# A nanobody against a tetratricopeptide repeat protein from Microseira wollei

Target, a tetratricopeptide repeat protein from *Microseira wollei* (possibly one domain of it): MKKSQKSKGKKEINVGGSSVQSLLKKAVEQHESGKLYPAETLYKQVVKIQPNHLNANVALAEILQAENKLDEAIEAYKKVLKLQPNNQIAVVALNNLGNAFKEKGKLDEAVEYYQQALKIKPDADVYNNLATTLS

Starting nanobody, numbered sequentially along the chain: QVQLVESGGGLVQPGGSLRLSCAASRSILLRLYSGWYRQAPGKERESVASHRLFGGTNYADSVKGRFTISRDNAKNTVYLQMNSLKPEDTAVYYCTTRGLRGDPPSWGQGTQVTVSS

Here is the predicted structure of the unmutated complex.
């Protein structure tokens, strides 16, 4: 029984990536159960340990935006974009940045973010968001 | 509004296989979450399989090792490969996708899977 190796890799309270994985699992469970405030707290703990943790920053940005904490969500999406600048993750982050700036009434910045998303990958939903912002 | 149409269900013998498809009416590129749920008569809807873009896949214990979720963004389609089917898998199967957290999931009419001798 190789429990010691699993425990070694999972002895993870704040000393390395393995402790983060346990926190992240709990955060996801709370998030999928609709318990947004416990999930947010756990994702913030992950980000405190690993500030550039991709999954935690994405999930946190989504929760913050749903709570209408737009400035915090924007900062979290900007971190995501720095980590993943040119793939599907970037398209999601740029679109959601556009949405957040649109909600703040900053329409020129929203347009710029939607256009950046479209340069990476054309997408009908992003085109619709751009179009509604331009009118 | 995303409309989801499930297909691929049917009547199958125990031990058989089915592949379910879930065609979305719009792009799923921005959808970070895809999932399959099932509902047997008189029971609550339960999660069967889920996929998160950054968090991998999760399966209900009752289907682990037998079912596989996948997706094809270019076809706007989510799949559930179901192997080694059992009578307990008999249910209507529903798919869902989600974008930003605040949107409620869309549900289609579902596709019936019946596993019977």
């Amino acid at each position: 029984m190789k429990k010691s190796q699993k425990s070694k890799g999972k002895k993870e309270i704040n000393v390395g990536g393995s402790s983060v994985q346990s926190l992240l699992k709990k955060a996801v469970e709370q998030h999928e159960s609709g318990k947004l405030y416990p999930a947010e707290t756990l994702y913030k703990q992950v980000v405190k340990i690993q500030p550039n943790h991709l999954n935690a920053n994405v999930a946190l940005a989504e929760i913050l935006q749903a709570e209408n904490k737009l400035d915090e969500a924007i900062e979290a999406y900007k971190k995501v974009l720095k980590l993943q600048p040119n793939n599907q993750i970037a398209v999601v982050a740029l679109n959601n940045l556009g949405n957040a700036f649109k909600e703040k009434g900053k329409l020129d910045e929203a347009v710029e973010y939607y256009q950046q998303a479209l340069k990476i990958k054309p997408d009908a939903d992003v085109y619709n968001n751009l179009a509604t912002t331009l009118s | 509004q995303v409309q989801l149409v499930e297909s691929g269900g049917g009547l199958v013998q125990p031990g058989g296989s089915l592949r379910l498809s879930c065609a979305a009416s719009r792009s799923i590129l921005l959808r970070l979450y895809s999932g399959w749920y099932r509902q047997a008569p008189g029971k609550e809807r339960e999660s069967v399989a889920s996929h998160r873009l950054f968090g991998g896949t999760n399966y209900a214990d009752s289907v682990k090792g037998r079912f596989t979720i996948s997706r094809d963004n270019a076809k706007n389609t989510v799949y559930l490969q179901m192997n080694s089917l059992k009578p307990e898998d008999t249910a209507v199967y529903y798919c869902t996708t989600r974008g930003l957290r605040g949107d409620p999931p869309s549900w289609g009419q579902g596709t019936q899977v019946t596993v019977s001798s």

All structures and binding changes here are computed rather than measured, with each outcome reflecting how a structure prediction model scores that mutant's interface.

## CDR2 and the leucines of CDR1 and CDR3

R52S+F54R, both in CDR2, ranks worse than the starting design. Binder R52 originally forms a salt bridge with target E32, while F54 lies against target V58 and I89 and hydrogen-bonds through its backbone to N55. The mutant cannot be placed reliably on the target. Removing a charge pair and putting a charge on a nonpolar patch could each be responsible.

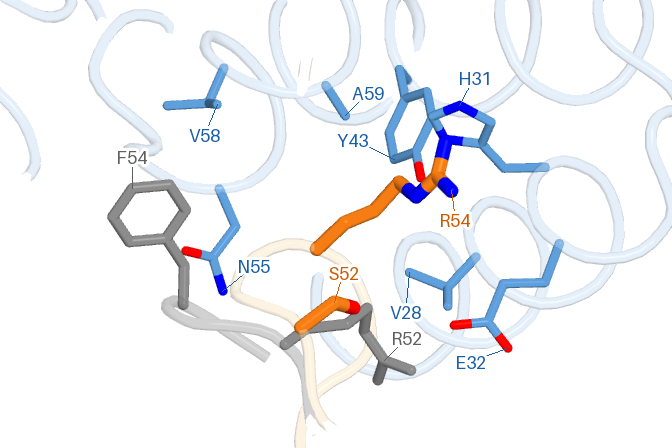
R52S+F54R laid onto the earlier pose near target E32, N55 and V58, with old side chains gray, new ones orange and target residues blue. The close-ups each come from a single predicted structure, whose polar contacts are dashed; the description keeps to bonds found in a majority of the models.

L30R+L100S scores far below the starting design. L30 in CDR1 normally rests on target V92, N95 and V126, and L100 in CDR3 on E62. With both replaced, the model finds no convincing pose. Arginine seems a poor match for a pair of valines, and serine covers little surface, but their effects cannot be separated.

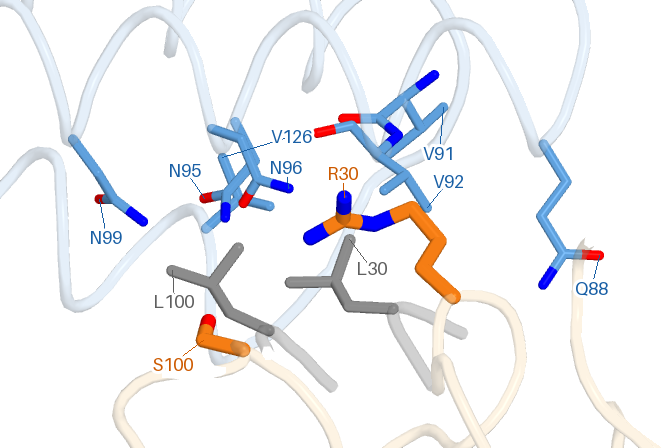
L30R+L100S laid onto the earlier pose, with target V92, N95, N96 and V126.

L32H+R52G is inferior to the starting design by the score, and its pose is also uncertain. It gives up the CDR1 leucine that touches target E62 and V92, along with the CDR2 arginine that pairs with target E32. Either loss could matter, and glycine may also loosen the loop.

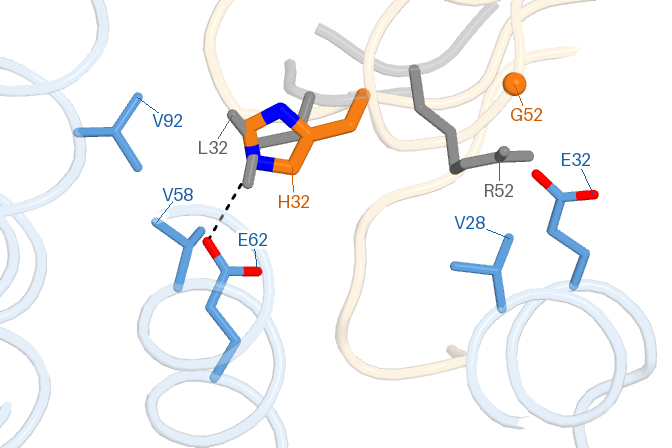
L32H+R52G with target E32, V58, E62 and V92.

F54Y is expected to enhance affinity and becomes the running best. The CDR2 tyrosine stays on target V58 and now packs against N55 in place of the backbone hydrogen bond, while neighboring binder L53 picks up target I89. The likely benefit is a better seating of the loop with the aromatic ring retained, since no hydrogen bond from the new hydroxyl is evident.

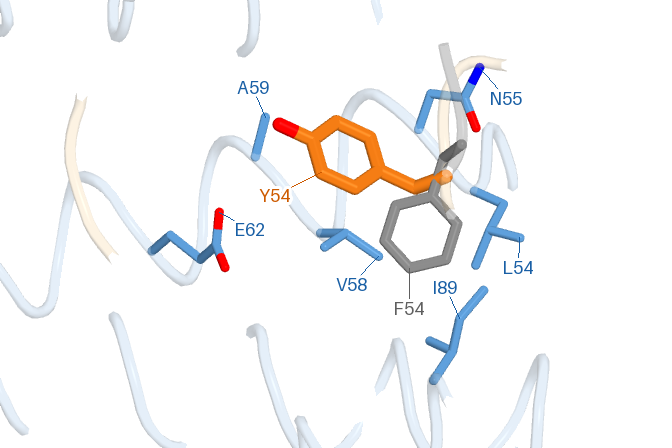
F54Y with target L54, N55, V58 and I89.

## The contacts along CDR1 and CDR3

S27N+L30M+R101M ranks worse than the running best. In CDR1, S27 had hydrogen-bonded to target D123, whereas asparagine only grazes D125, and M30 trades the leucine's V92, N95 and V126 contacts for V91 and D123. In CDR3, M101 moves from target A66 to Q65 and A100. The whole binder shifts, and its L29 leaves target Q88, K121 and D123. New hydrogen bonds from binder Y37, S47 and S50 to target E32 apparently do not make up for the disturbed CDR1.

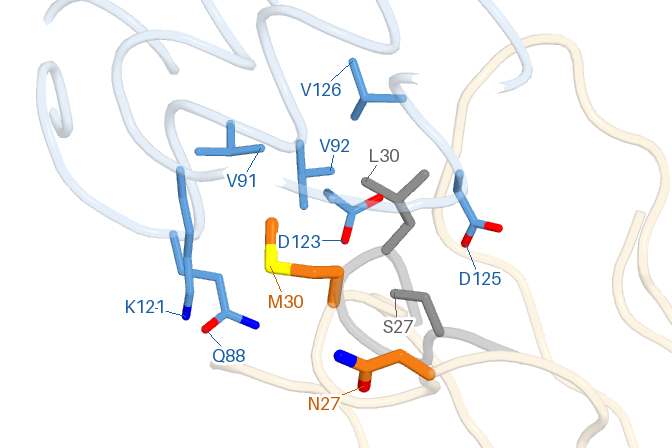
S27N+L30M with target V91, V92, D123, D125 and V126.

L32P+G55K is less likely to bind than the running best, by the model. The CDR1 proline loses the leucine's contact with target V92, although binder L100 now reaches that valine. In CDR2, where glycine only brushed target N55, lysine lies on V28 and forms a salt bridge with E32. That looks favorable, so suspicion falls on the proline, though neither mutation is tested alone.

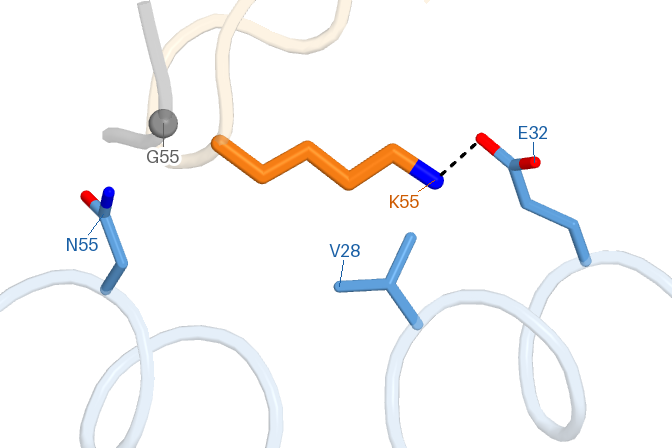
G55K with target V28, E32 and N55.

R101I scores about level with the running best and is not kept. The CDR3 arginine rests on target A66, while isoleucine reaches H31, L36, E62 and I63. This partly nonpolar patch seems to accept a hydrophobic residue and not to need the positive charge, but the broader contact brings no predicted gain.

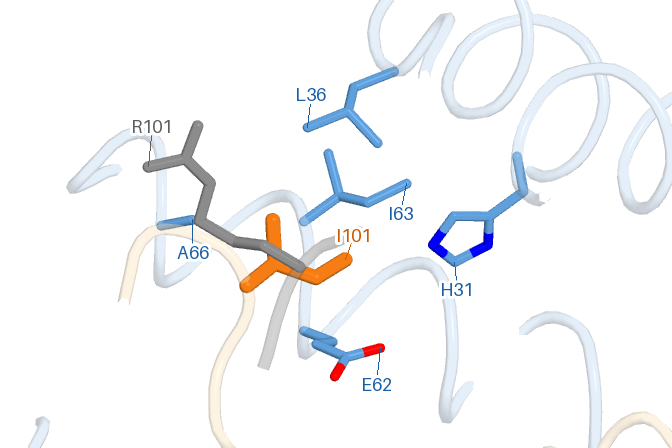
R101I with target H31, L36, E62, I63 and A66.

R26H+I28N, both in CDR1, is expected to reduce affinity relative to the running best. R26 had formed a salt bridge with target D125, and I28 had only skimmed Q88; neither replacement holds a contact. The pose shifts, taking binder S27 off target D123 and L29 off Q88. Binder S47 and S50 gain hydrogen bonds to target E32, and binder D61 pairs with K25, but these do not compensate. Histidine, shorter than arginine and mostly neutral, plausibly fails to hold this end of the loop.

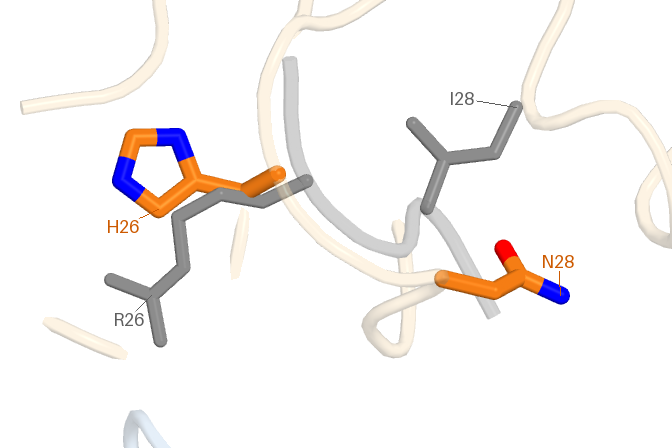
R26H+I28N, with the old binder laid onto the new pose and no target residue near enough to draw.

L32P+L100H scores below the running best. The CDR1 proline touches target E62 instead of V92, and the CDR3 histidine exchanges the leucine's packing on target E62 and N96 for a hydrogen bond to N96. Both mutants carrying P32 lose its V92 contact and rank worse, which suggests that leucine suits this position, although each includes another mutation.

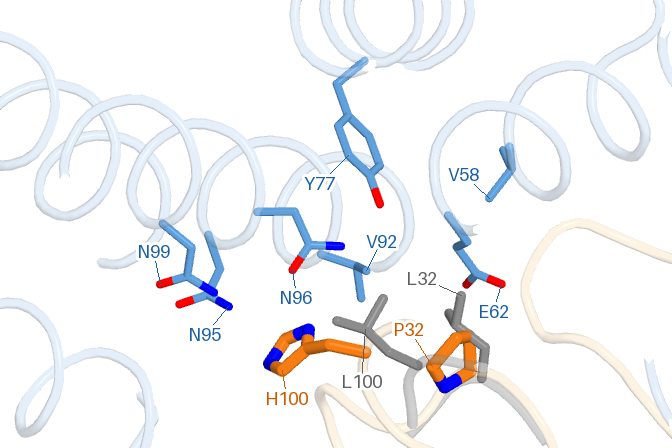
L32P+L100H with target E62, V92 and N96.

R31N+L100P leaves predicted affinity essentially unchanged, and the running best stands. R31 in CDR1 had little contact with target Q88, and asparagine makes no lasting contact. The CDR3 proline gives up packing on target E62 and N96, only grazing N95 and N96. Meanwhile binder L32 gains target V58 and R101 gains N99. The L100 contacts thus appear dispensable, at least when other residues adjust.

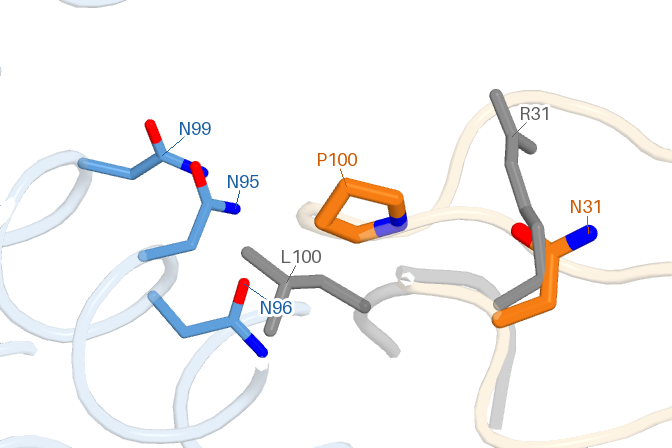
R31N+L100P, with the old binder laid onto the new pose, near target N95, N96 and N99.

## Aromatic positions and their neighbors

Y54R ranks far worse than the running best. The tyrosine's packing on target N55 and V58 is replaced by a complex the model cannot settle. This single mutation isolates the CDR2 position: phenylalanine and tyrosine both support a defined pose, while neither mutant with arginine does. The surface around target V58 probably favors a flat, neutral ring over a flexible, charged chain.

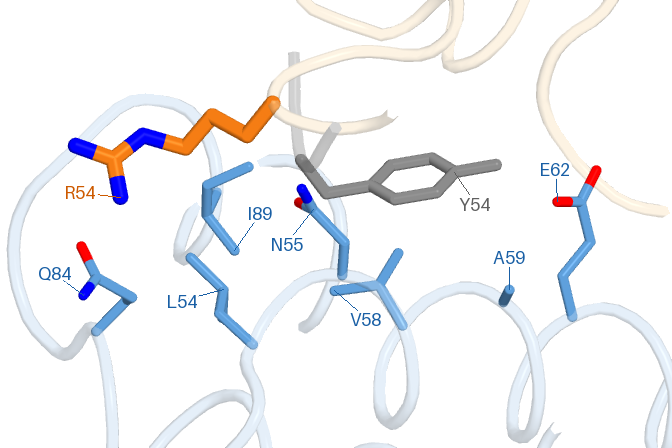
Y54R with target L54, N55, V58 and I89.

L29Y+R101P is superior to the running best by the score, and both mutations carry forward. In CDR1, tyrosine keeps the backbone hydrogen bond to target Q88 and the packing on Q88 and K121, while exchanging D123 for nonpolar V91. In CDR3, proline keeps target A66 and adds E62, Q65 and N96. Binder S50 also gains a hydrogen bond to target E32, and L100 leaves E62. A larger ring on V91 and a stiffer CDR3 are both plausible contributors, and the credit cannot be divided.

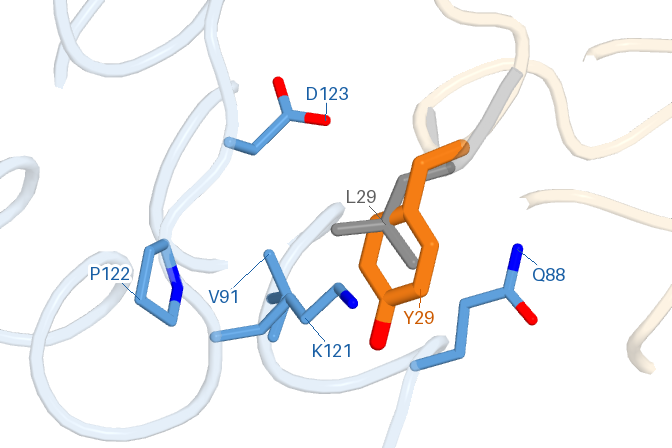
L29Y with target Q88, V91, K121 and D123.

R26H+Y29I+L32F is far less likely to bind than the new running best, by the model, and yields no dependable pose. Three CDR1 contacts are altered at once: the salt bridge to target D125, the tyrosine on Q88, V91 and K121, and the leucine on V92. R26H has now appeared in two inferior mutants, but the branched isoleucine or bulky phenylalanine could also fit poorly.

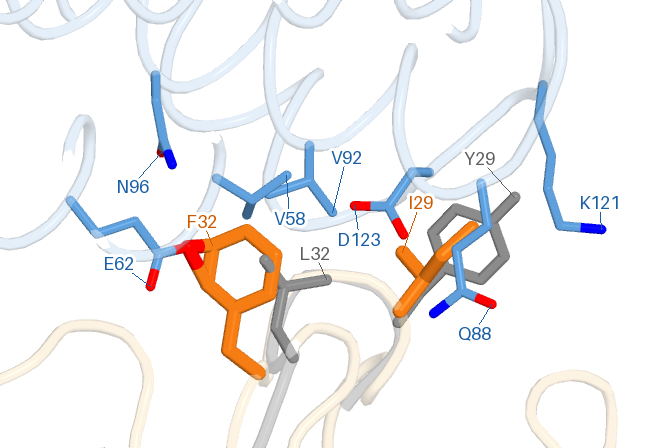
Y29I+L32F with target Q88, V92 and K121.

Y33R ranks about the same as the running best and is set aside. The CDR1 tyrosine lies against target E32, while arginine makes only glancing contact with H31 and E62 and forms no salt bridge despite the nearby glutamates. Binder R52 gains target V28, and P101 loses N96. This ring appears much less important than the one at binder position 54.

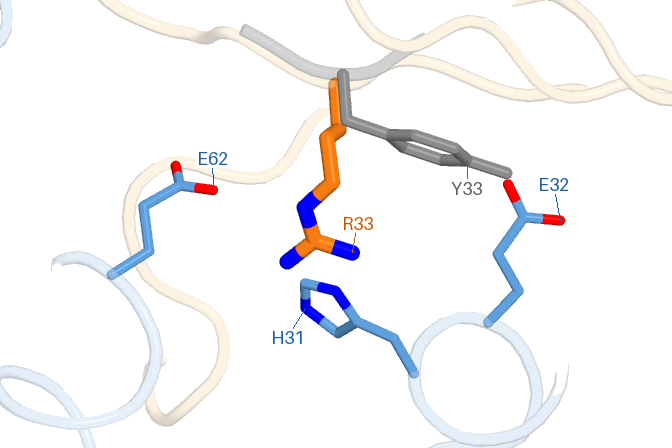
Y33R with target H31, E32 and E62.

## CDR2 around target N55

G55L+G56S+N58R scores above the running best and replaces it. Where glycine only brushed target N55, binder L55 packs on L54, N55, V58 and I89 and makes a backbone hydrogen bond to N55. Binder positions 56 and 58 had no lasting contacts; now S56 lightly touches target V28 and N55, and R58 forms a salt bridge with E32.

The rest of CDR2 rearranges as well. Binder R52 hydrogen-bonds to target N55, rests on A59 and pairs with E62. Binder Y54 moves from target L54 to Q88, and L53 releases Q88 and I89. Filling the nonpolar patch and supplying an arginine for each glutamate could both help, as could replacing flexible glycines.

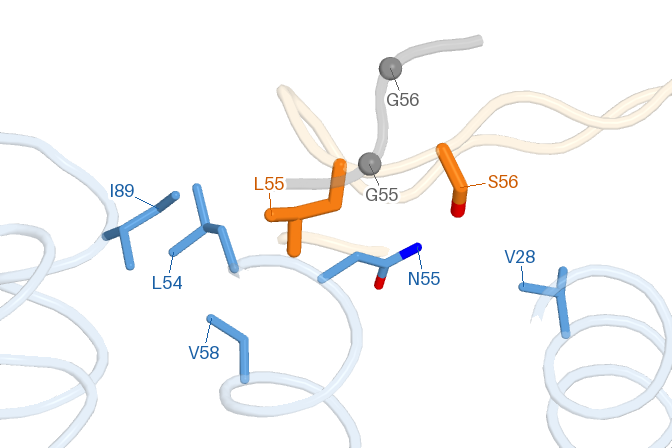
G55L+G56S with target V28, L54, N55, V58 and I89.

L55Q is on a par with the running best by the score, so leucine stays. Glutamine keeps contact with target N55 and hydrogen-bonds to Y43, but gives up L54, V58 and I89. Binder L53 returns to target Q88 and I89, while R52 leaves N55, A59 and E62 to pair with E32. CDR2 seems to have two comparable arrangements, so the leucine's hydrophobic packing is unlikely to be the whole explanation for the preceding gain.

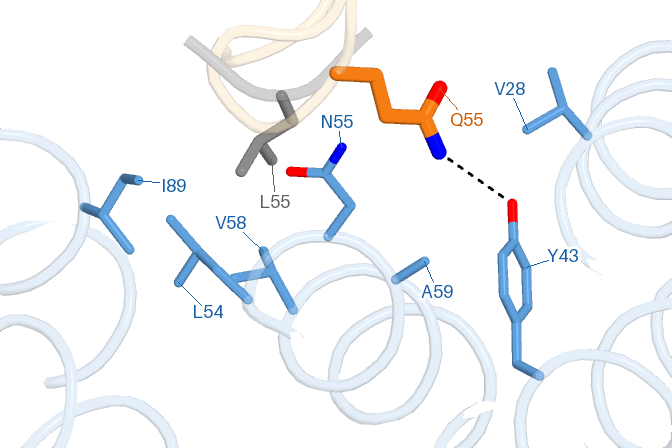
L55Q with target Y43, L54, N55, V58 and I89.

## The complete interface

The best design overall carries L29Y+F54Y+G55L+G56S+N58R+R101P. It ranks far better than the start, and its interface is predicted with confidence.

Final nanobody: QVQLVESGGGLVQPGGSLRLSCAASRSIYLRLYSGWYRQAPGKERESVASHRLYLSTRYADSVKGRFTISRDNAKNTVYLQMNSLKPEDTAVYYCTTRGLPGDPPSWGQGTQVTVSS

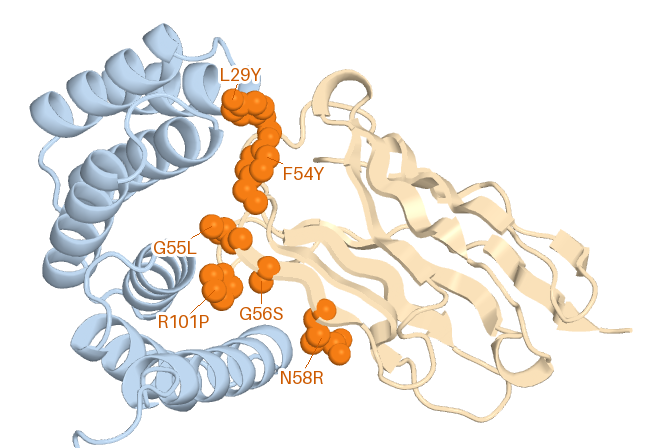
The whole final complex, with the target pale blue, the binder pale orange and the side chains that differ from the start as orange spheres.

The predictions favor a binder whose CDR1 pairs polar contacts with hydrophobic packing. Binder R26 and S27 meet target D125 and D123, Y29 covers Q88, V91 and K121, and L30 and L32 gather around V92. Target Q88 also takes hydrogen bonds from the Y29 backbone, Y54 and framework N73. Mutants that replace R26, S27, L30 or L32 all rank worse, though always in combination with other mutations.

In CDR2, the clearest preference is for an aromatic residue at position 54, with tyrosine ahead of phenylalanine. Position 55 accommodates either leucine on the target's L54, V58 and I89 patch or glutamine reaching Y43. Arginines at binder 52 and 58 complement target E62 and E32. CDR3 seems more tolerant, with proline at 101 sitting on target L36, E62, I63 and A66, and isoleucine matching the original arginine there.

The predictions argue against arginine at binder 54 and, less directly, against arginine at 30, proline at 32 and shortening R26 or R52. They also disfavor poses that gain contacts around target E32 while letting CDR1 slip from Q88 and D123.